# Substitutions in a nanobody against a Luteimonas DUF3247 family protein

This site on a DUF3247 family protein from Luteimonas mixes nonpolar side chains with acidic ones, spread over helix, strands and loops. A binder has to cover the greasy patches while leaving the nearby charges and backbone groups with partners or with water. All structures and outcomes described here were computed, and none was verified by experiment.

Target sequence: MTRRAQRVCVEPGAIDRMTGLLPLLDEEAHVRVTLEDGRRISGVVLVKPGLQTFLDAAGNEGVNAVVKLDDVDGSGEARSYWLDTFVEVTRYAGTGTDDRIG

Starting nanobody: QVQLQESGGGLVQAGGSLRLSCAASGSTLSKSSNGWYRQAPGKEREFVAAIYISGYILYADSVKGRFTISRDNAKNTVYLQMNSLKPEDTAVYYCAVADRRTGRWSYWGQGTQVTVSS

Backbone model:
Amino acid sequence: MTRRAQRVCVEPGAIDRMTGLLPLLDEEAHVRVTLEDGRRISGVVLVKPGLQTFLDAAGNEGVNAVVKLDDVDGSGEARSYWLDTFVEVTRYAGTGTDDRIG
Amino acid sequence: QVQLQESGGGLVQAGGSLRLSCAASGSTLSKSSNGWYRQAPGKEREFVAAIYISGYILYADSVKGRFTISRDNAKNTVYLQMNSLKPEDTAVYYCAVADRRTGRWSYWGQGTQVTVSS
Repeated sequence: MTRRAQRVCVEPGAIDRMTGLLPLLDEEAHVRVTLEDGRRISGVVLVKPGLQTFLDAAGNEGVNAVVKLDDVDGSGEARSYWLDTFVEVTRYAGTGTDDRIG
Repeated sequence: QVQLQESGGGLVQAGGSLRLSCAASGSTLSKSSNGWYRQAPGKEREFVAAIYISGYILYADSVKGRFTISRDNAKNTVYLQMNSLKPEDTAVYYCAVADRRTGRWSYWGQGTQVTVSS
């Protein structure tokens, strides 16, 4: 089954932005993300995202990635985001203390 | 002024190989993204392969495993090794180089014809 996305990327700026952000999105990382629409969100990365090939609705081939974040302020419900919508990512210390974090 | 010159195209039988070259002047290829596109008559130009600034390499699914993009920084030249060629690969192949300020494929060569006969 071919993977589908609303948007796919091959333009250098989009690819370079996405590849520059991936090292900040390690599993269990606490991140603050600025989205292209200006929203800022905070969350914990649930699984390390990776660039994958997708087809858009017109059949154009390109890359994107699905980023799953657990909402820091929510009930623990995970939300999925497309990496191409991320403008900025910063890592931060969590709001709680847990000395068992490896 | 950025100038790109493709070479290495030609007529080849299906199953054969060709290596395309794109020599650049006025831009250092290792400091920008470099790519290959192709356009067959009556069709839209389509992405083939790229080396991005980060070092990430992307191939279109239709060419994966058959085509290899590479770069020789000393010669400021990007290559496309095309193996196991099929008639469907017949097209004019264009070299492209990104403009770092816009993040777009901004500089293009004149193209080199690749014709694969069955």

Numbering is sequential along each chain and follows no antibody scheme. Every substitution was made in the binder, on the best design so far, called the working design.

At the start, binder residues S33 (CDR1), Y52 (CDR2), A98 and W105 (both CDR3) surrounded the target's helical P12. CDR2 also reached target residues I15, D16, T19, L51 and V63, while the framework met the target's V10 and E61.

## Round 1: S33Y

S33, in CDR1, rested against the target's P12. Modeling suggested that, upon S33Y, the binder lost much of its affinity. No reliable complex emerged, possibly because the crowded space around P12 could not take an aromatic ring.

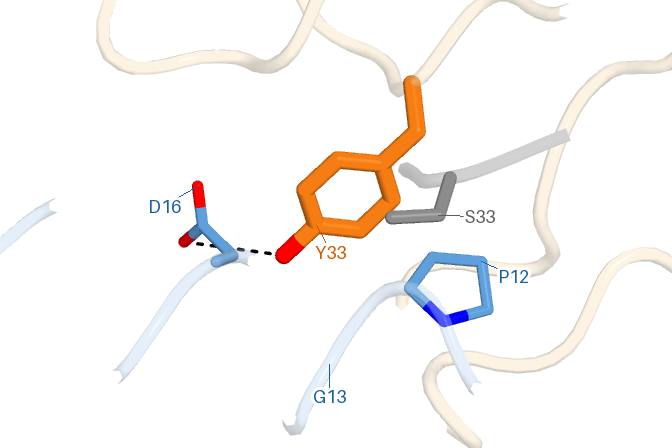
S33Y near target P12, G13 and D16, with the old side chain gray, the new one orange and target residues blue, as in all close-ups. Here and below, any dashes link polar atoms that lie close in one sampled model; the text follows the consensus of the predictions, so the two can differ.

## Round 2: Y56T and Y59F

In CDR2, Y56 lay against target T19 and L51, while Y59 grazed target E61. With these substitutions, predicted binding got worse.

T56 only brushed the tyrosine's former partners, and F59 brushed target T53. Binder Y52 lost its packing with target V10, and binder K64 came near the like-charged target R3. Threonine's short reach was a plausible cause, but the paired change left this open.

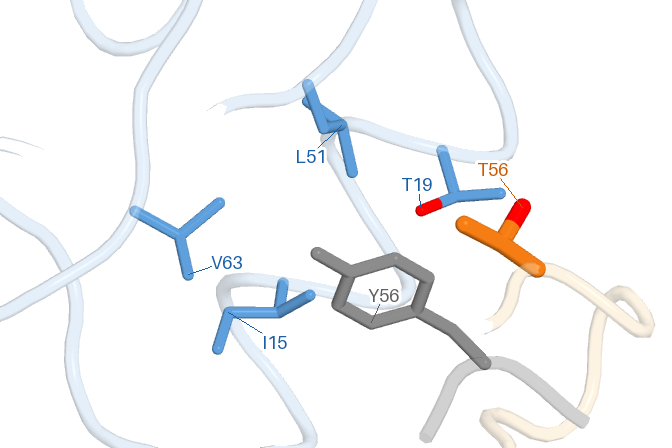
Y56T with target I15, T19, L51 and V63.

## Round 3: Y52H

Y52 hydrogen-bonded to the backbone of target V10 and nestled against V10, P12 and I15. The binder bearing Y52H was predicted to engage the target far less tightly than the working design. Its placement was uncertain, and the smaller, more polar ring probably covered this nonpolar patch poorly.

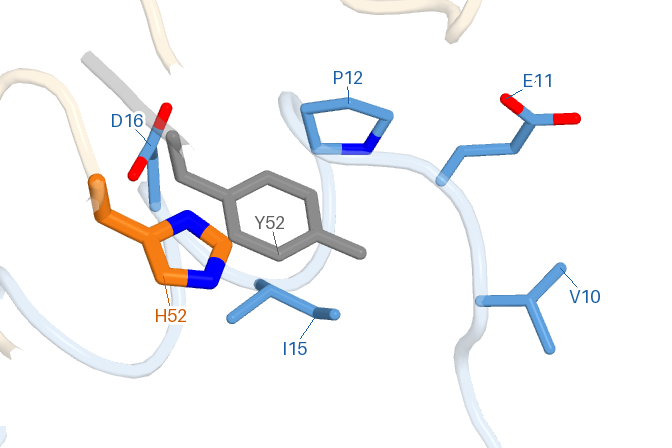
Y52H with target V10, E11, P12, I15 and D16.

## Round 4: L58P

L58, in CDR2, leaned on V63 in a target strand. Placed in the working design, L58P shifted predicted binding favorably and was carried forward.

Proline kept the V63 contact, while binder Y52 lost its packing with target V10, so the contacts did not explain the gain. Proline restricts the backbone and may have steadied CDR2.

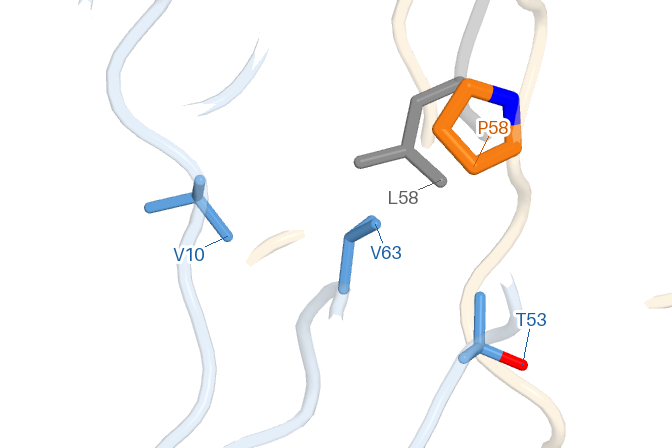
L58P with target V10, T53 and V63.

## Round 5: S33I and R104K

S33 touched target P12, and R104, in CDR3, lay along target E11 and formed a salt bridge with it. Against the working design, the variant was computed to be much weaker.

The model could not settle on a complex. Isoleucine may have crowded P12, or lysine, despite keeping the charge, may have paired less well with E11.

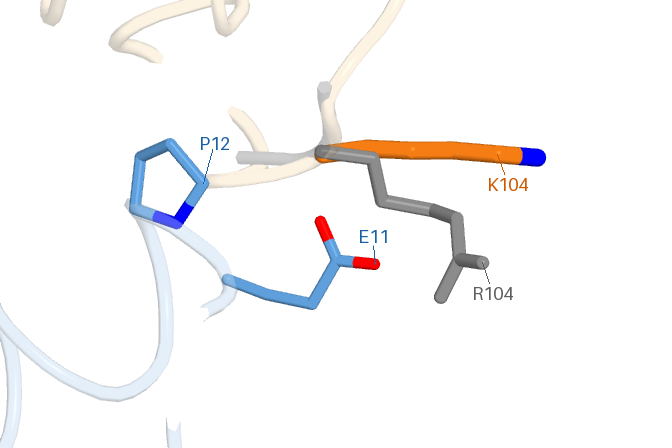
R104K laid onto the earlier design's pose, with target E11 and P12.

## Round 6: Y59F

Y59 now made only glancing contact with target T53. Modeling suggested that, upon Y59F alone, the binder roughly retained its affinity, and the working design stayed unchanged.

F59 skimmed target T53 and E61, so the hydroxyl seemed dispensable at this peripheral position. That pointed to Y56T as the likelier cause of the loss in round 2, although that round preceded L58P.

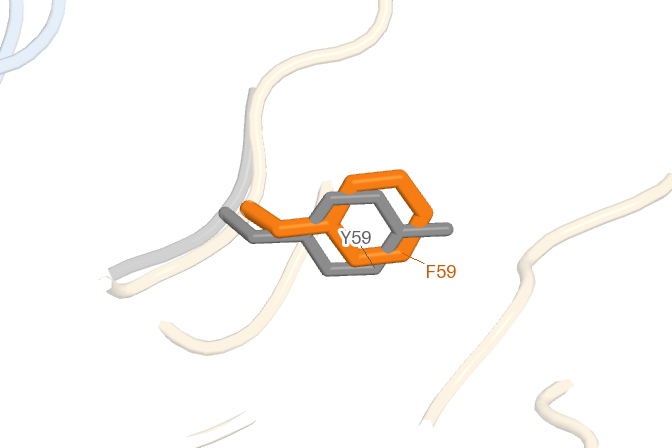
Y59F, with no target residue close enough to be drawn.

## Round 7: Y52R

Y52 still bonded to the target's V10 backbone and covered P12 and I15. With Y52R, predicted binding got much worse, and no dependable arrangement was found. Arginine can donate hydrogen bonds, but it probably brought a poorly compensated charge onto a nonpolar surface.

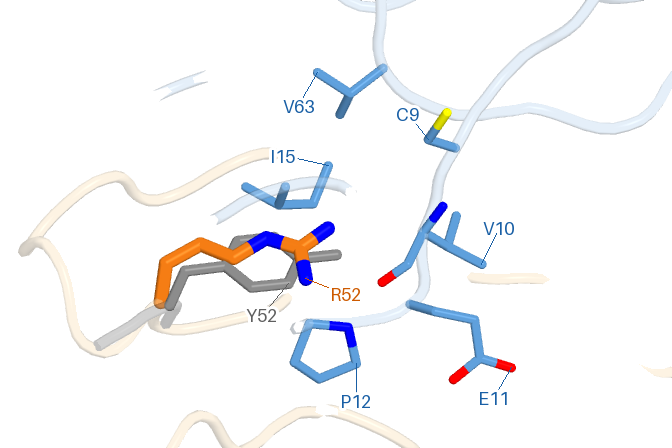
Y52R laid onto the earlier design's pose, with target C9, V10, E11, P12, I15 and V63.

## Round 8: W105I

W105, in CDR3, lay against target E11 and P12. It hydrogen-bonded to the V10 backbone and, through its own backbone, to E11. The binder bearing W105I was expected to hold the target far less tightly than the working design.

The model gave no trustworthy complex. Isoleucine is hydrophobic too, but it lacks the indole's broad face and NH donor, either of which may have mattered.

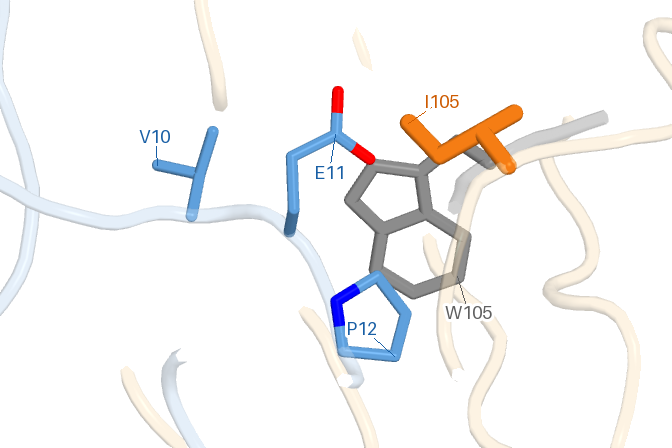
W105I laid onto the earlier design's pose, with target V10, E11 and P12.

## Round 9: I53S

I53, in CDR2, by now only grazed D16 on the target helix. I53S moved predicted binding in a favorable direction and joined the working design.

S53 hydrogen-bonded to D16, and binder Y52 regained its packing with target V10. The likely benefit was that the carboxylate now had a hydroxyl partner in place of a hydrocarbon neighbor.

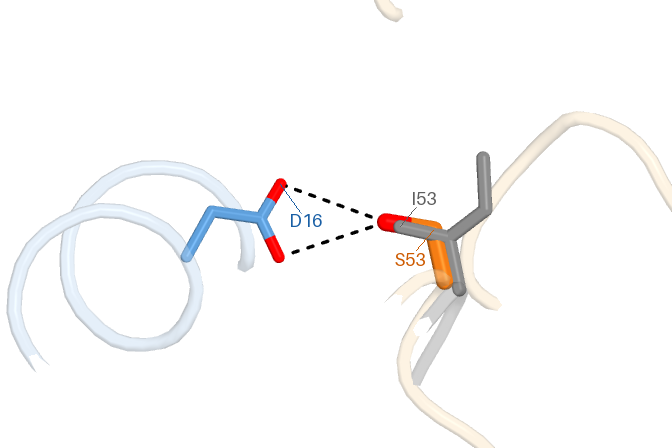
I53S with target D16.

## Round 10: Y52F and Y56M

Y52 bonded to the target's V10 backbone and covered V10, P12 and I15, while Y56 rested on target L51 and V63. Compared with the working design, the variant was predicted to be much weaker.

F52 kept the packing but lacked the hydrogen bond, and M56 spread over target L51, Q52, T53 and V63. The binder shifted, with P58 moving from target V63 to E61, Y59 bonding to E61 and S54 leaving target T19. The new contacts apparently did not make up for the old fit, and neither substitution could be blamed alone.

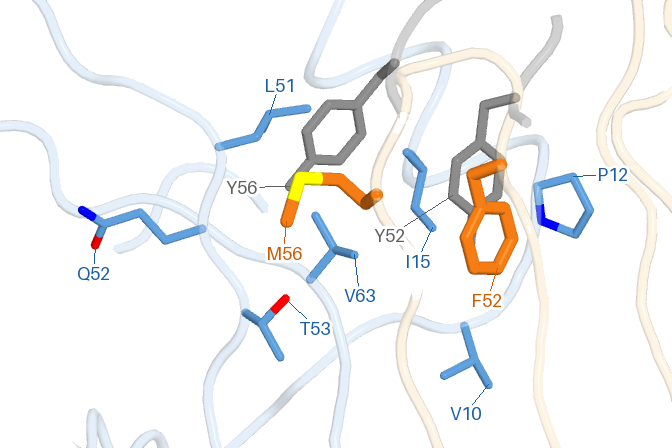
Y52F and Y56M with target V10, P12, I15, L51, Q52, T53 and V63.

## Round 11: Y52N and S54L

Y52 occupied the target patch of V10, P12 and I15, and S54, also in CDR2, sat against target T19. Modeling suggested that this pair cost the binder much of its affinity.

No convincing complex formed in the model. Asparagine may have left the patch uncovered, leucine may have crowded the helix, or both.

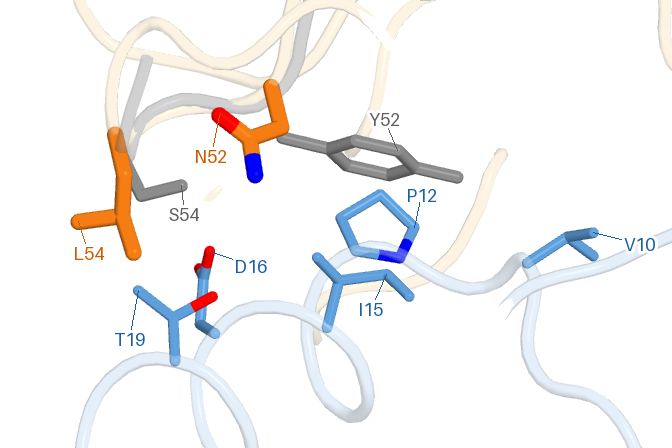
Y52N and S54L laid onto the earlier design's pose, with target V10, P12, I15, D16 and T19.

## Round 12: Y56N

Y56 spanned target L51 and V63. With Y56N, computed binding got far worse, and the binder's position became uncertain. A short, polar amide was probably a poor cover for these aliphatic side chains.

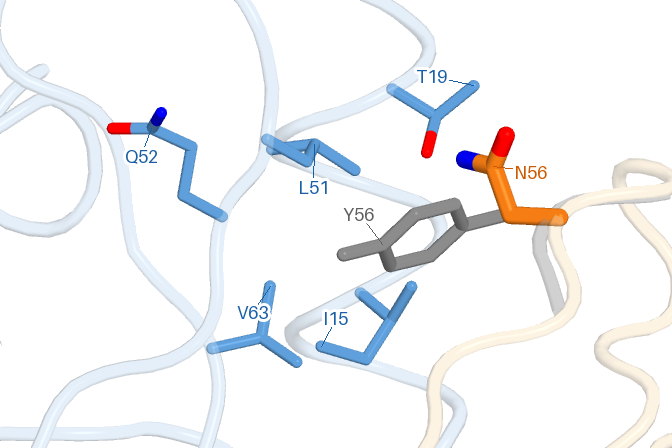
Y56N laid onto the earlier design's pose, with target I15, T19, L51, Q52 and V63.

## Round 13: Y52E

The Y52 ring lay over target V10, P12 and I15, with a hydrogen bond to the V10 backbone. The binder bearing Y52E was predicted to engage the target far less tightly, and it could not be placed reliably. Glutamate presumably gave up the ring's packing while adding negative charge near the target's E11 and D16.

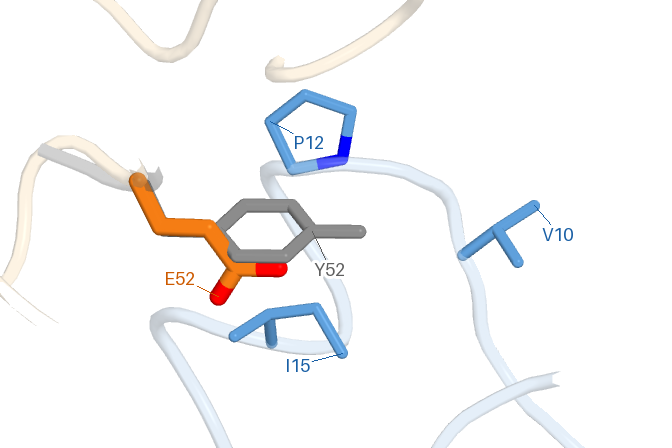
Y52E laid onto the earlier design's pose, with target V10, P12 and I15.

## Round 14: Y56V

Y56 contacted both L51 and V63 of the target. Introduced into the working design, Y56V shifted predicted binding sharply for the worse.

Valine reached L51 but not V63, and the salt bridge from binder R104 to target E11 disappeared. Hydrophobic character alone seemed insufficient without the ring's reach and shape.

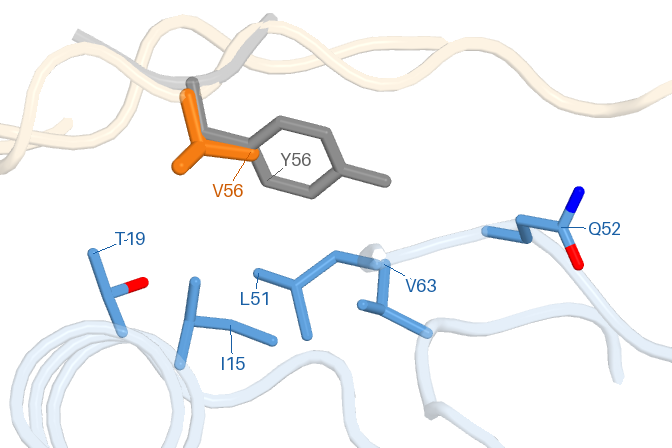
Y56V with target I15, T19, L51, Q52 and V63.

## Round 15: S54A and Y59N

S54 touched target T19, and Y59 skimmed target T53 and E61. Against the working design, the variant was predicted to be stronger, and both substitutions were kept.

A54 fitted against target D16 and T19 and hydrogen-bonded to D16 through its backbone, while N59 remained peripheral. Binder Y56 gained a hydrogen bond to the target's L51 backbone. Meanwhile, binder F47 and Y52 lost their packing with target V10, and the Y52 hydrogen bond went too. CDR2 may have settled closer to the helix, though the pairing prevented crediting either substitution.

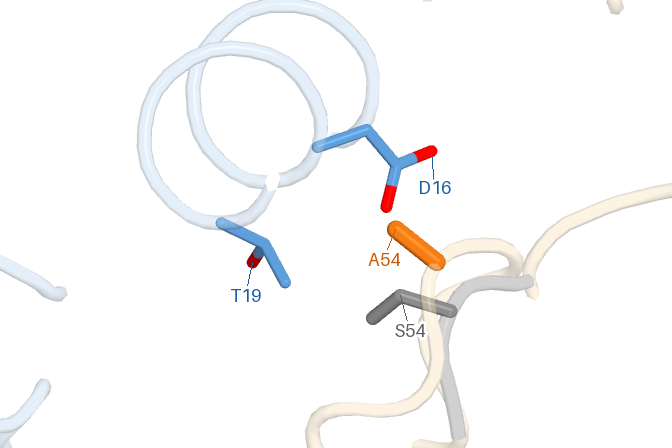
S54A with target D16 and T19.

## Round 16: S53I

S53 hydrogen-bonded to target D16, and this substitution restored the original isoleucine. Modeling suggested that, upon S53I, the binder lost a great deal of affinity.

I53 scarcely reached D16. Binder A54 also lost its D16 contacts, and Y56 its bond to target L51. The Y52 bond to target V10 returned, evidently without compensating. Serine thus appeared to support the seating of its CDR2 neighbors as well.

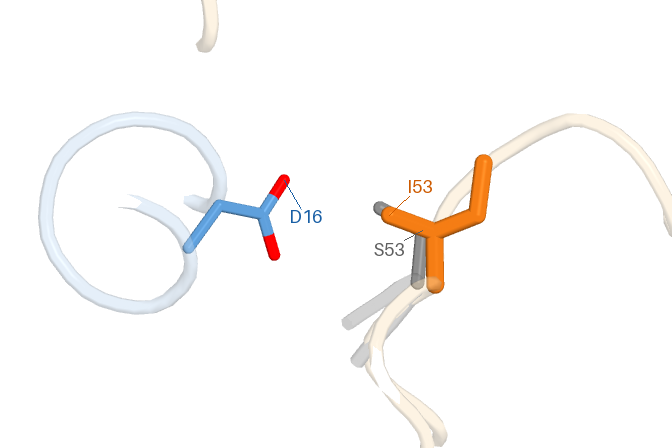
S53I with target D16.

## Round 17: S33E and G103A

S33 touched target P12, and G103, in CDR3, shared a backbone-to-backbone hydrogen bond with target G13. With these substitutions, expected binding got much worse.

The model yielded no credible arrangement. Glutamate may have been too large or too charged beside P12, or alanine's methyl may have obstructed the close backbone approach.

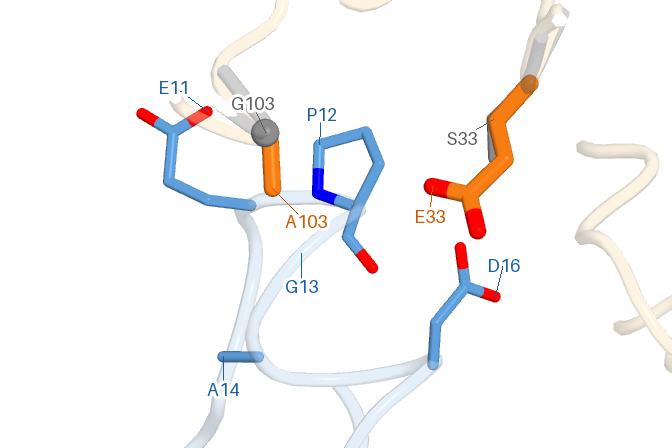
G103A and S33E laid onto the earlier design's pose, with target E11, P12, G13, A14 and D16.

## Round 18: A54Y

A54 sat against target D16 and T19, its backbone bonded to D16. The binder bearing A54Y was predicted to hold the target far less tightly than the working design. No well-defined complex resulted, probably because a ring could not fit so close to the helix.

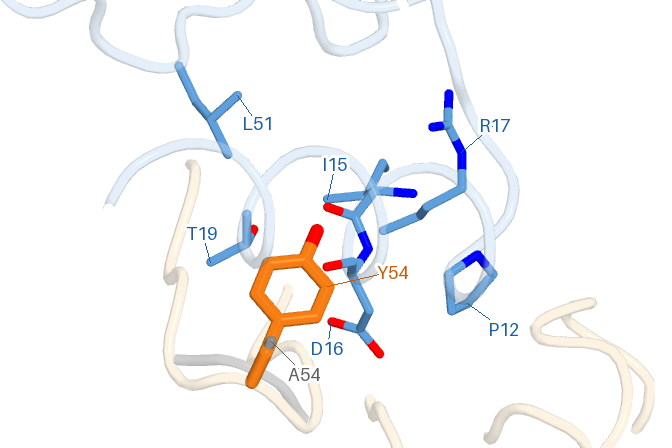
A54Y laid onto the earlier design's pose, with target P12, I15, D16, R17, T19 and L51.

## Round 19: Y56P

Y56 covered target L51 and V63 and hydrogen-bonded to the L51 backbone. Y56P shifted predicted binding in a strongly unfavorable direction.

P56 made no lasting target contact. Binder I57 moved onto L51, but S53 and A54 both lost their hydrogen bonds to target D16. Proline likely removed the ring's coverage and distorted the loop too.

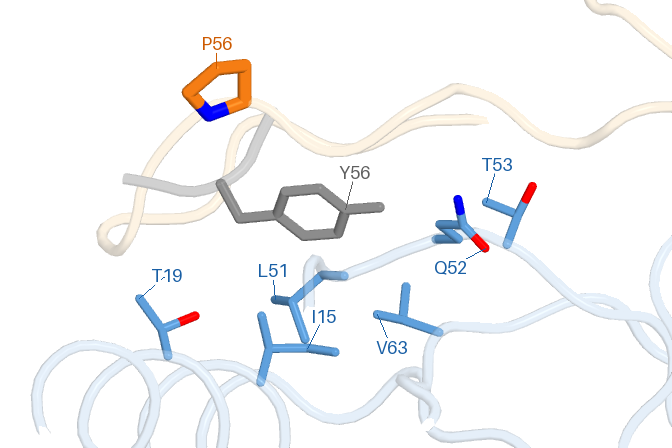
Y56P with target I15, T19, L51, Q52, T53 and V63.

## The final design

The best design overall came from round 15 and carried I53S, S54A, L58P and Y59N. It was predicted to bind far better than the starting nanobody, with a confidently modeled interface.

Final nanobody: QVQLQESGGGLVQAGGSLRLSCAASGSTLSKSSNGWYRQAPGKEREFVAAIYSAGYIPNADSVKGRFTISRDNAKNTVYLQMNSLKPEDTAVYYCAVADRRTGRWSYWGQGTQVTVSS

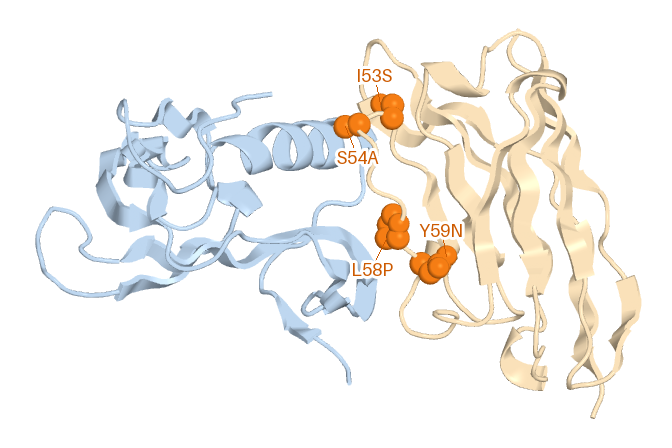
The whole final complex, with the target pale blue, the binder pale orange and side chains that differ from the start as orange spheres.

## What this target wants from a binder

The predictions favor large aromatic side chains at binder positions 52, 56 and 105. Y52 covered target P12 and I15, Y56 covered L51 and V63, and W105 met P12 while hydrogen-bonding to V10 and E11. Every variant replacing one of them fared worse. The Y52 hydrogen bond was absent from the final design, so it appears less essential than the ring's fit.

Beside the target helix, the predictions favor small residues. Serine at binder position 53, donating a hydrogen bond to target D16, had the clearest support. Alanine suited position 54, although it arrived together with Y59N. S33 and G103 are best left small, with the caveat that G103 was never changed alone. Proline was favored over leucine at 58, and position 59 appeared tolerant.

The modeled results argue against bulk at 33 or 54, isoleucine at 53, charged or small polar residues at 52, and short side chains or proline at 56.